Student: The binder covers a patch of strands and loops on a Flavobacterium protein, the gliding motility-associated protein GldM C-terminal domain-containing protein.

The target sequence is: MKNVSRKYLLLICFISILCQSQEIIKRQGFAVSVNAKFLEASMTKEEFKTATFGVHSFYPEMVGRVGLKGFTVKYTGQKEIVIKGNKLTDVALRGLSKLKRGDQITIYDAISKPDGNYLVEIRYPMIITIL

The starting minibinder, of 66 residues, is: MKPYYEIVIYDKDGDNGDSVNILAEKYEKMSKKEQDEYIEKELKEFVKDYGLDPNEEYEKKVYRAN

Folding the sequences together gives this model.
């Protein structure tokens, strides 16, 4: 009987590992934010240059902290720029200096920090019109 | 839509950053002291979660939205 118990313990541990990997919970209802604005906004180039990038949650009581690991910036008439972290790169700052009033910034493909069994999807892009 | 606060905690280099979203009715019921303690608690958890130096200074930005 002792040998049978050890075999069942190993099997139970293996099944538990597989069950945990299948319990990944997708979390949606997030948007990238710029100075806590999301979806659509207007701002000056200086406001964007010094902006704080974050994540807005449409269901704030269901989720704690959400990390922002990166995003893509597309300026009117320019190639997209992939940013790691939460601050504009020198490339992105140089691209910003070329924009004029009425030009647009689109922010998308935001990447969250994984959090245990949760896969946070920051699915909503943001469109900013330069003032 | 209900008003809320977005609190962004990040390192100065911009490598790591977390957003905390909290309903305004909940946050505004806190005293100033309770609000500071709430943010400090979230900051300490951020530092621990990312394995960061607790003696460094971190940025905190508080926005009331809506």

How do they meet?

Tutor: The binder's second strand pairs with the backbone of target Val66 and Leu68, its other strands lie near target Ala36 and Thr52, and its second helix faces target Arg65. All structures and binding outcomes here are computational estimates, and none has been measured.

Student: Binder Tyr50, in that helix, rests against target Lys113. What does Y50F do?

Tutor: Predicted binding is essentially unchanged. Phenylalanine keeps the contact, suggesting that the hydroxyl is dispensable.

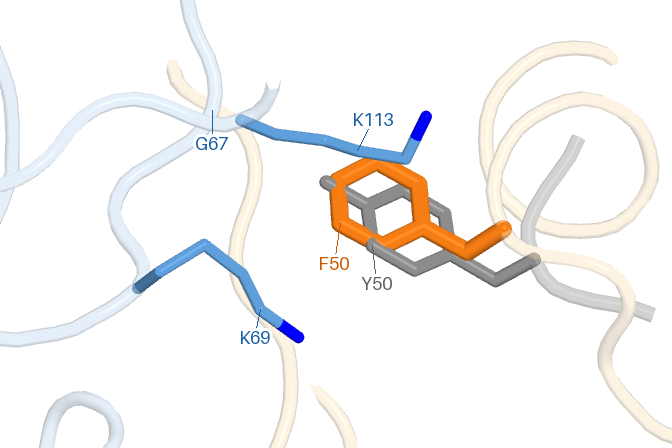
Y50F near target Gly67, Lys69 and Lys113, with the old side chain gray, the new one orange and target residues blue. These views use one predicted model apiece and draw its polar contacts as dashes; the text follows the consensus of the predictions, so the two can differ.

Student: And E6F/V20L? In the binder's first strand, Glu6 hydrogen-bonds to target Ser33 and touches Ala36; in its second, Val20 meets target Arg65.

Tutor: The pair is computed to be unfavorable. Phe6 lies against target Ser33, Ala36, Gly54 and Val55, and Leu20 still meets Arg65. The lost hydrogen bond may matter, but either edit could be responsible.

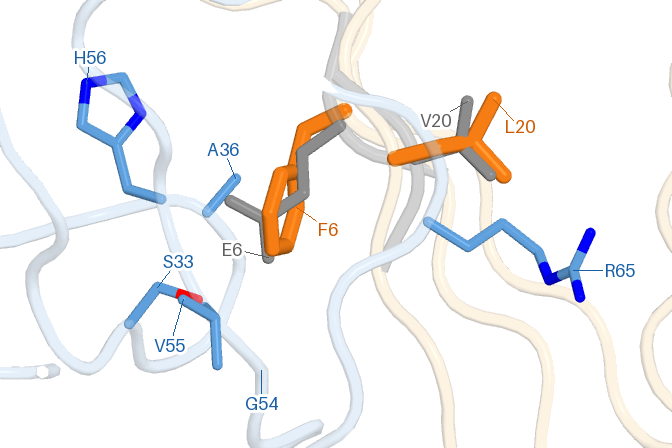
E6F/V20L with target Ser33, Ala36, Gly54, Val55, His56 and Arg65.

Student: From the helix, binder Glu42 leans on target Arg65 and forms a salt bridge with it. What about E42W?

Tutor: It is computed to be neutral. Tryptophan covers target Gly64 and Arg65, perhaps making up for the lost charge pairing.

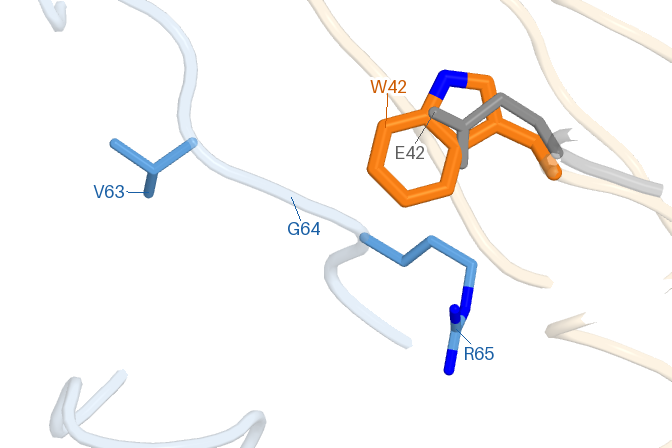
E42W beside target Val63, Gly64 and Arg65.

Student: Binder Ser19, in the second strand, touches target Val55, hydrogen-bonds to its backbone and pairs with Val66. Binder Ala65, in the third, grazes target Ala36. How does S19Y/A65W fare?

Tutor: It is predicted to impair binding severely, and the mutant cannot be placed reliably. Tyrosine may be too large for serine's spot between the backbones, though the tryptophan could also contribute.

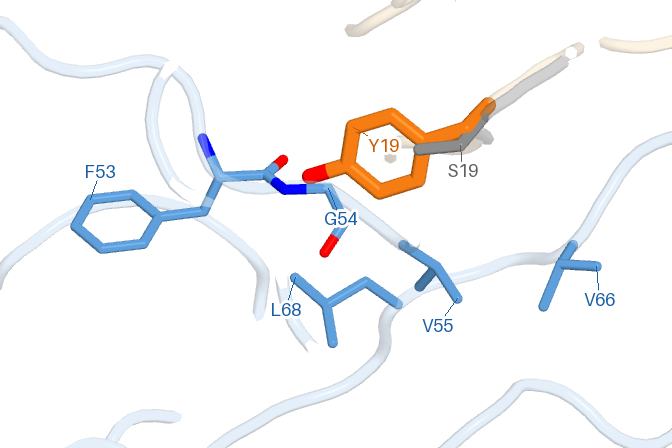
S19Y laid onto the earlier design's pose, with target Phe53, Gly54, Val55, Val66 and Leu68.

Student: What of G14L/K61S? The binder's loop residue Gly14 shares a backbone hydrogen bond with target Asn86, and its third-strand Lys61 rests on target Thr52.

Tutor: This mutant is computed to be strongly unfavorable. Leu14 has no lasting target contact, and Ser61 hardly reaches Thr52. The loop may need glycine's flexibility, but that cannot be separated from the loss of lysine.

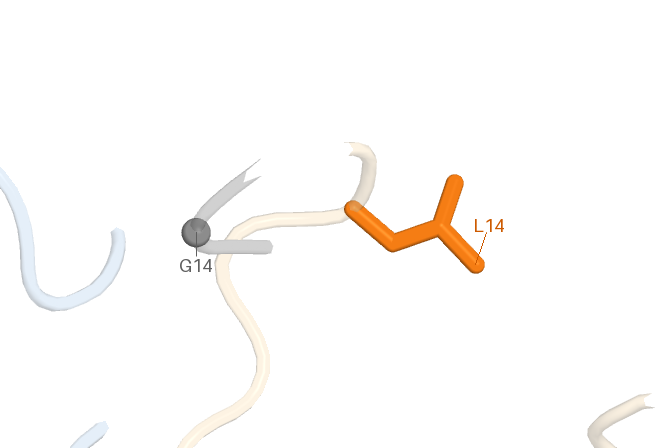
G14L, with the old binder laid onto the new pose.

Student: In the third strand, binder Tyr63 touches target Asn35, Ala36 and Thr52, hydrogen-bonding to Asn35 and Thr52. Does Y63H matter?

Tutor: Little changes in predicted binding. Histidine retains only the packing against Asn35 and Ala36, so those hydrogen bonds seem unnecessary.

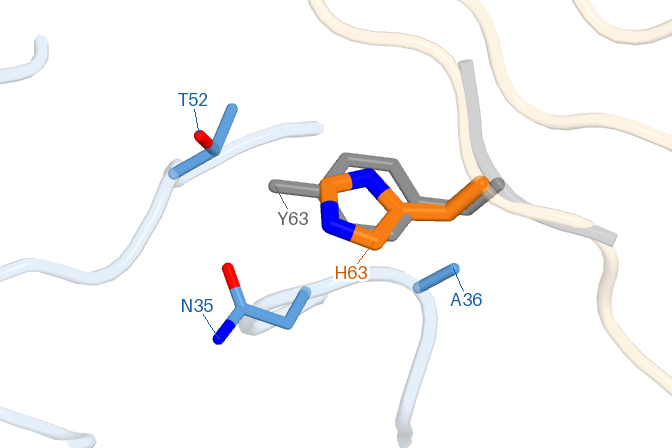
Y63H with target Asn35, Ala36 and Thr52.

Student: And D15H, where the binder's loop brushes target Gly85?

Tutor: The computed effect is negligible. Histidine only skims target Lys69, Gly85 and Asn86, probably too lightly to matter.

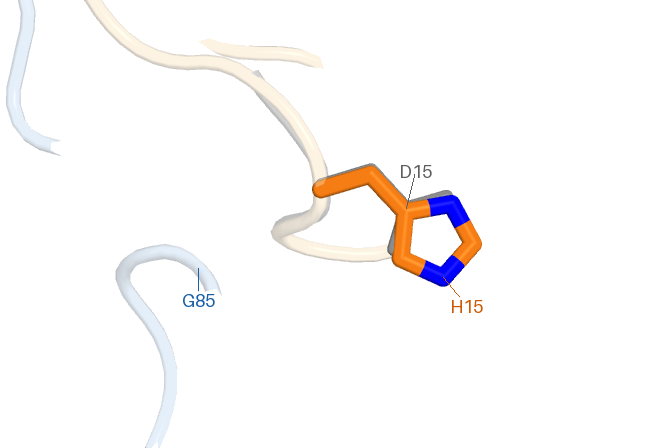
D15H near target Gly85.

Student: Binder Val8, in the first strand, sits against target Thr52. What happens with V8Y?

Tutor: The edit is predicted to impair binding. Tyrosine keeps that contact and hydrogen-bonds to target Asn86, but binder Gly14 and Gly17 lose their backbone bonds to target Asn86 and Leu68. The larger ring may displace that stretch of the binder.

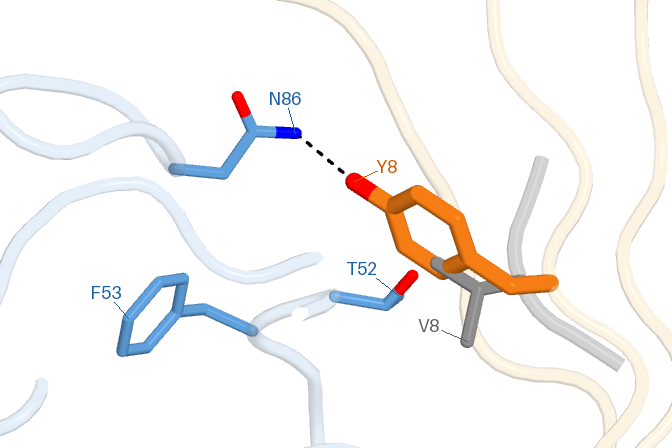
V8Y with target Thr52, Phe53 and Asn86.

Student: E6G removes the binder side chain that meets target Ser33 and Ala36. What follows?

Tutor: It is computed to be highly unfavorable, leaving no trustworthy model of the complex. Glycine gives up those side-chain contacts and may also loosen the strand.

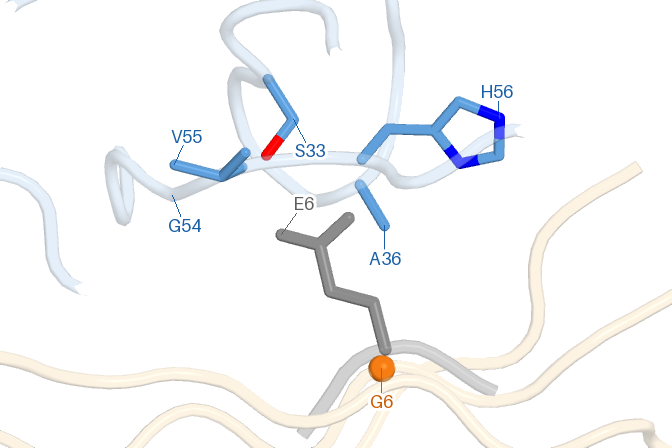
E6G laid onto the earlier design's pose, with target Ser33, Ala36, Gly54, Val55 and His56.

Student: How about F46M/Y63F? Binder Phe46, in the helix, scarcely reaches target Arg65, while Tyr63 has its hydrogen bonds to target Asn35 and Thr52.

Tutor: Together they are predicted to improve binding, and this mutant replaces the starting sequence as the best design so far. Met46 settles against Arg65, while Phe63 covers Asn35, Ala36 and Thr52 without hydrogen bonds. Flexible methionine may fit the arginine better, although neither edit can be credited alone.

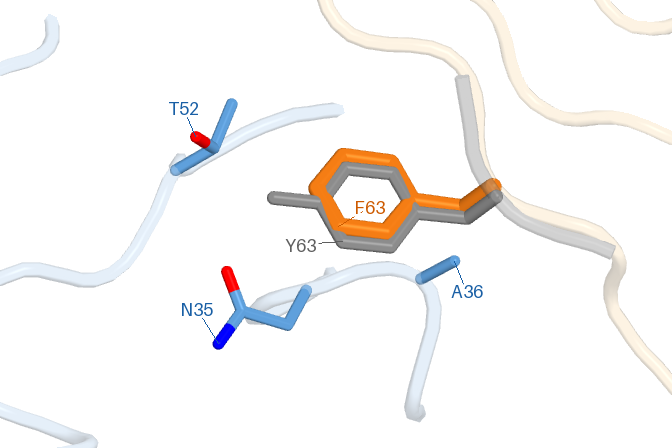
Y63F against target Asn35, Ala36 and Thr52.

Student: With those edits carried forward, what does G17F do? Binder Gly17, in the second strand, pairs with the backbone of target Leu68.

Tutor: Binding is predicted to be greatly impaired, with no dependable placement of the binder. There is probably no room for a ring where the backbones approach.

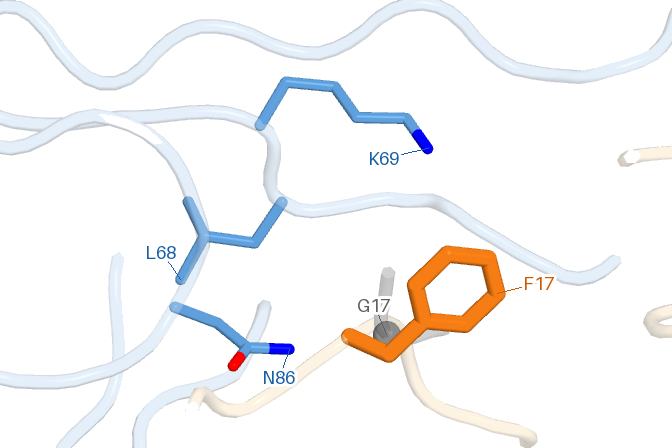
G17F laid onto the earlier design's pose, with target Leu68, Lys69 and Asn86.

Student: G17L/E45F changes the same glycine, plus the binder helix's Glu45, which forms a salt bridge with target Arg65. What is the result?

Tutor: It too is computed to be very unfavorable, and its bound arrangement is uncertain. Given G17F, crowding at position 17 is the likelier cause.

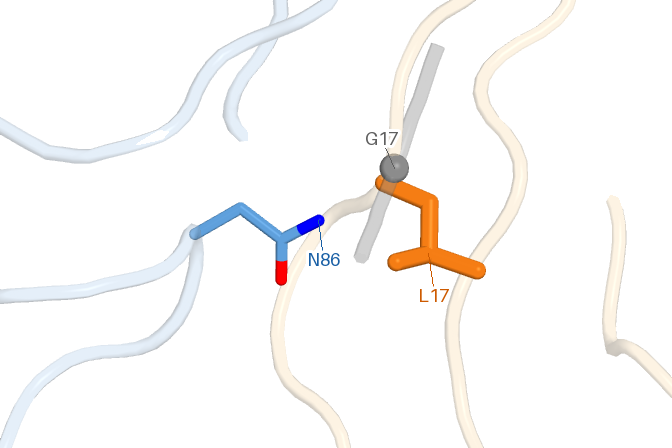
G17L laid onto the earlier design's pose, with target Asn86.

Student: And E45A/M46Q, replacing binder Glu45 and Met46, which offer target Arg65 a salt bridge and packing?

Tutor: That combination is predicted to impair binding. Both new side chains only graze Arg65, so giving up charge pairing and packing together may be the cost.

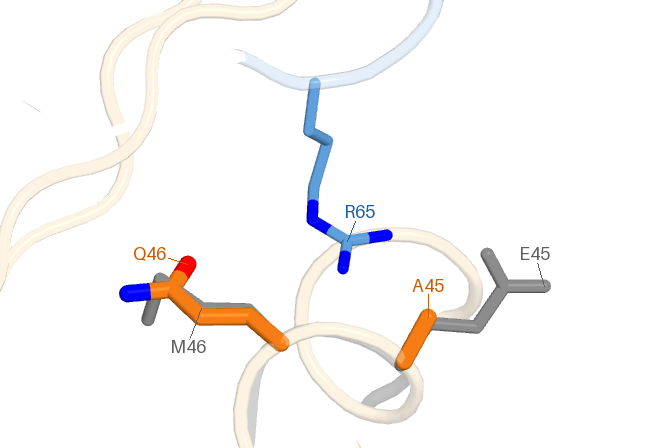
E45A/M46Q beside target Arg65.

Student: Binder Leu23, in the second strand, now touches target Glu61, and the helix's Asp49 forms a salt bridge with target Arg65. What about L23F/D49T?

Tutor: Predicted binding stays level with the best design so far. Phe23 meets target Pro60, and Thr49 hydrogen-bonds to Arg65, apparently an even exchange.

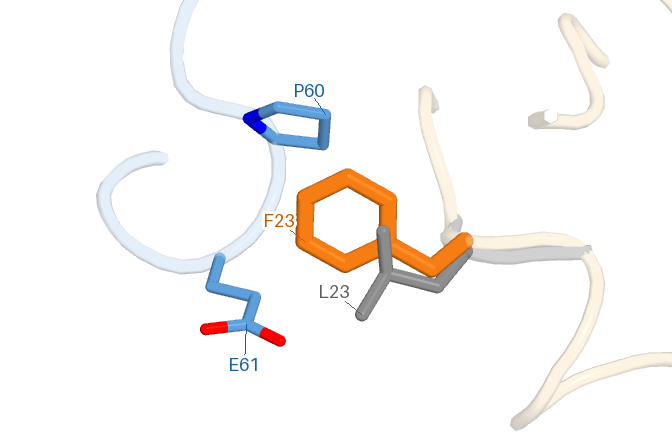
L23F with target Pro60 and Glu61.

Student: In the second strand, binder Asn21 hydrogen-bonds to the backbone of target Val55 and Ser57 and touches His56 and Ser57. How does N21Q compare?

Tutor: It is computed to be favorable and joins the best design so far. Glutamine keeps the Ser57 contacts and trades the Val55 bond for one to His56. Its extra methylene may put the amide in a better position.

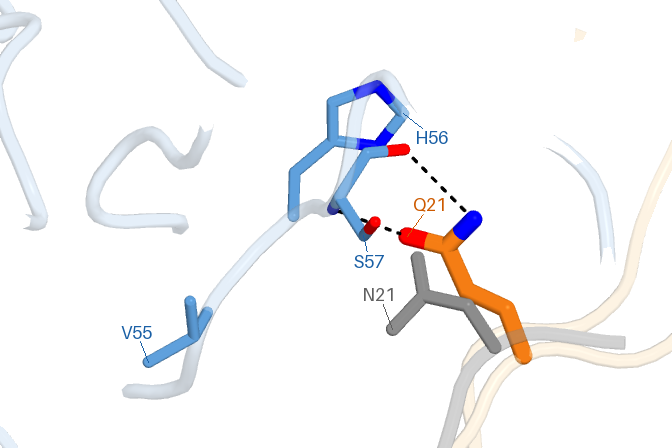
N21Q with target Val55, His56 and Ser57.

Student: What if Q21F replaces that amide, bonded to target His56 and Ser57?

Tutor: Phenylalanine is predicted to impair binding. It touches target Val55, His56, Ser57, Pro60, Arg65 and Val66, and its backbone bonds to Gly64. However, the amide's hydrogen bonds vanish, and binder Glu42 and Met46 stop packing against Arg65. Those losses plausibly outweigh the wider contact.

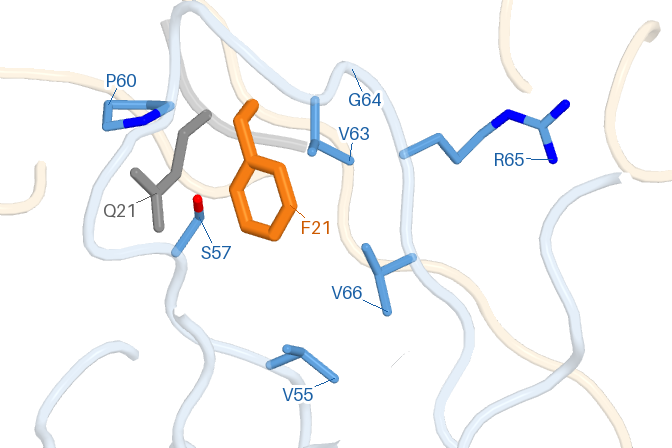
Q21F among target Val55, Ser57, Pro60, Val63, Gly64, Arg65 and Val66.

Student: And L23S/E45L? Binder Leu23 now just brushes target Glu61, while Glu45 retains its salt bridge to target Arg65.

Tutor: The mutant is computed to be about neutral. Ser23 makes no consistent contact and Leu45 hardly meets Arg65, suggesting that this salt bridge is expendable while neighboring contacts remain.

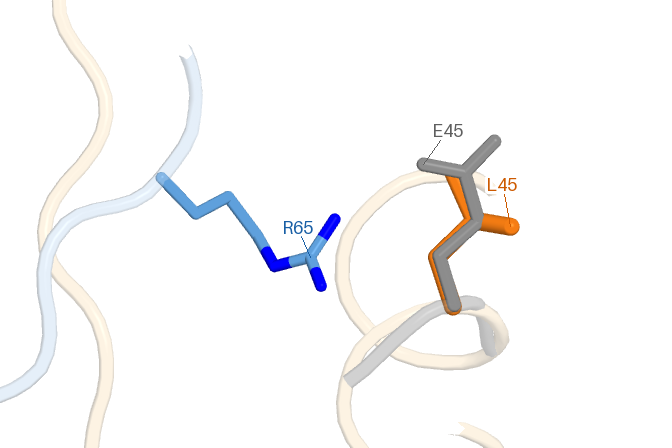
E45L beside target Arg65.

Student: Which design is best overall?

Tutor: The one carrying N21Q/F46M/Y63F, which together are predicted to improve binding greatly over the start, with a confidently modelled interface.

Its sequence is: MKPYYEIVIYDKDGDNGDSVQILAEKYEKMSKKEQDEYIEKELKEMVKDYGLDPNEEYEKKVFRAN

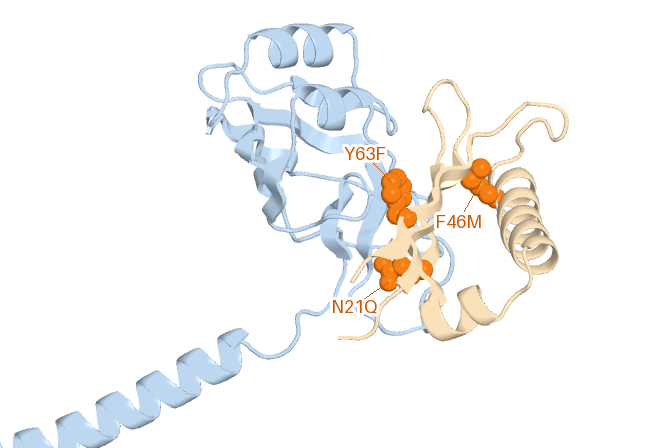
The whole final complex, with the target pale blue, the binder pale orange and the N21Q/F46M/Y63F side chains as orange spheres.

Student: So what does this target want from a binder?

Tutor: The predictions favor close backbone pairing, with binder Gly14, Gly17 and Ser19 against target Asn86, Leu68 and Val66. Keep these small; the evidence is clearest for Gly17, since the others change only alongside another edit. They also favor well-placed polar groups: binder Glu6 for target Ser33, and Gln21 for target His56 and Ser57.

Around target Arg65, the favored binder combines acidic side chains with flexible, nonpolar Met46, and it sets the Phe63 ring against target Asn35, Ala36 and Thr52. Individual helix salt bridges appear replaceable. Avoid bulk at binder positions 8 and 17, glycine at 6, phenylalanine at 21, and stripping the Arg65 contacts from 45 and 46 together.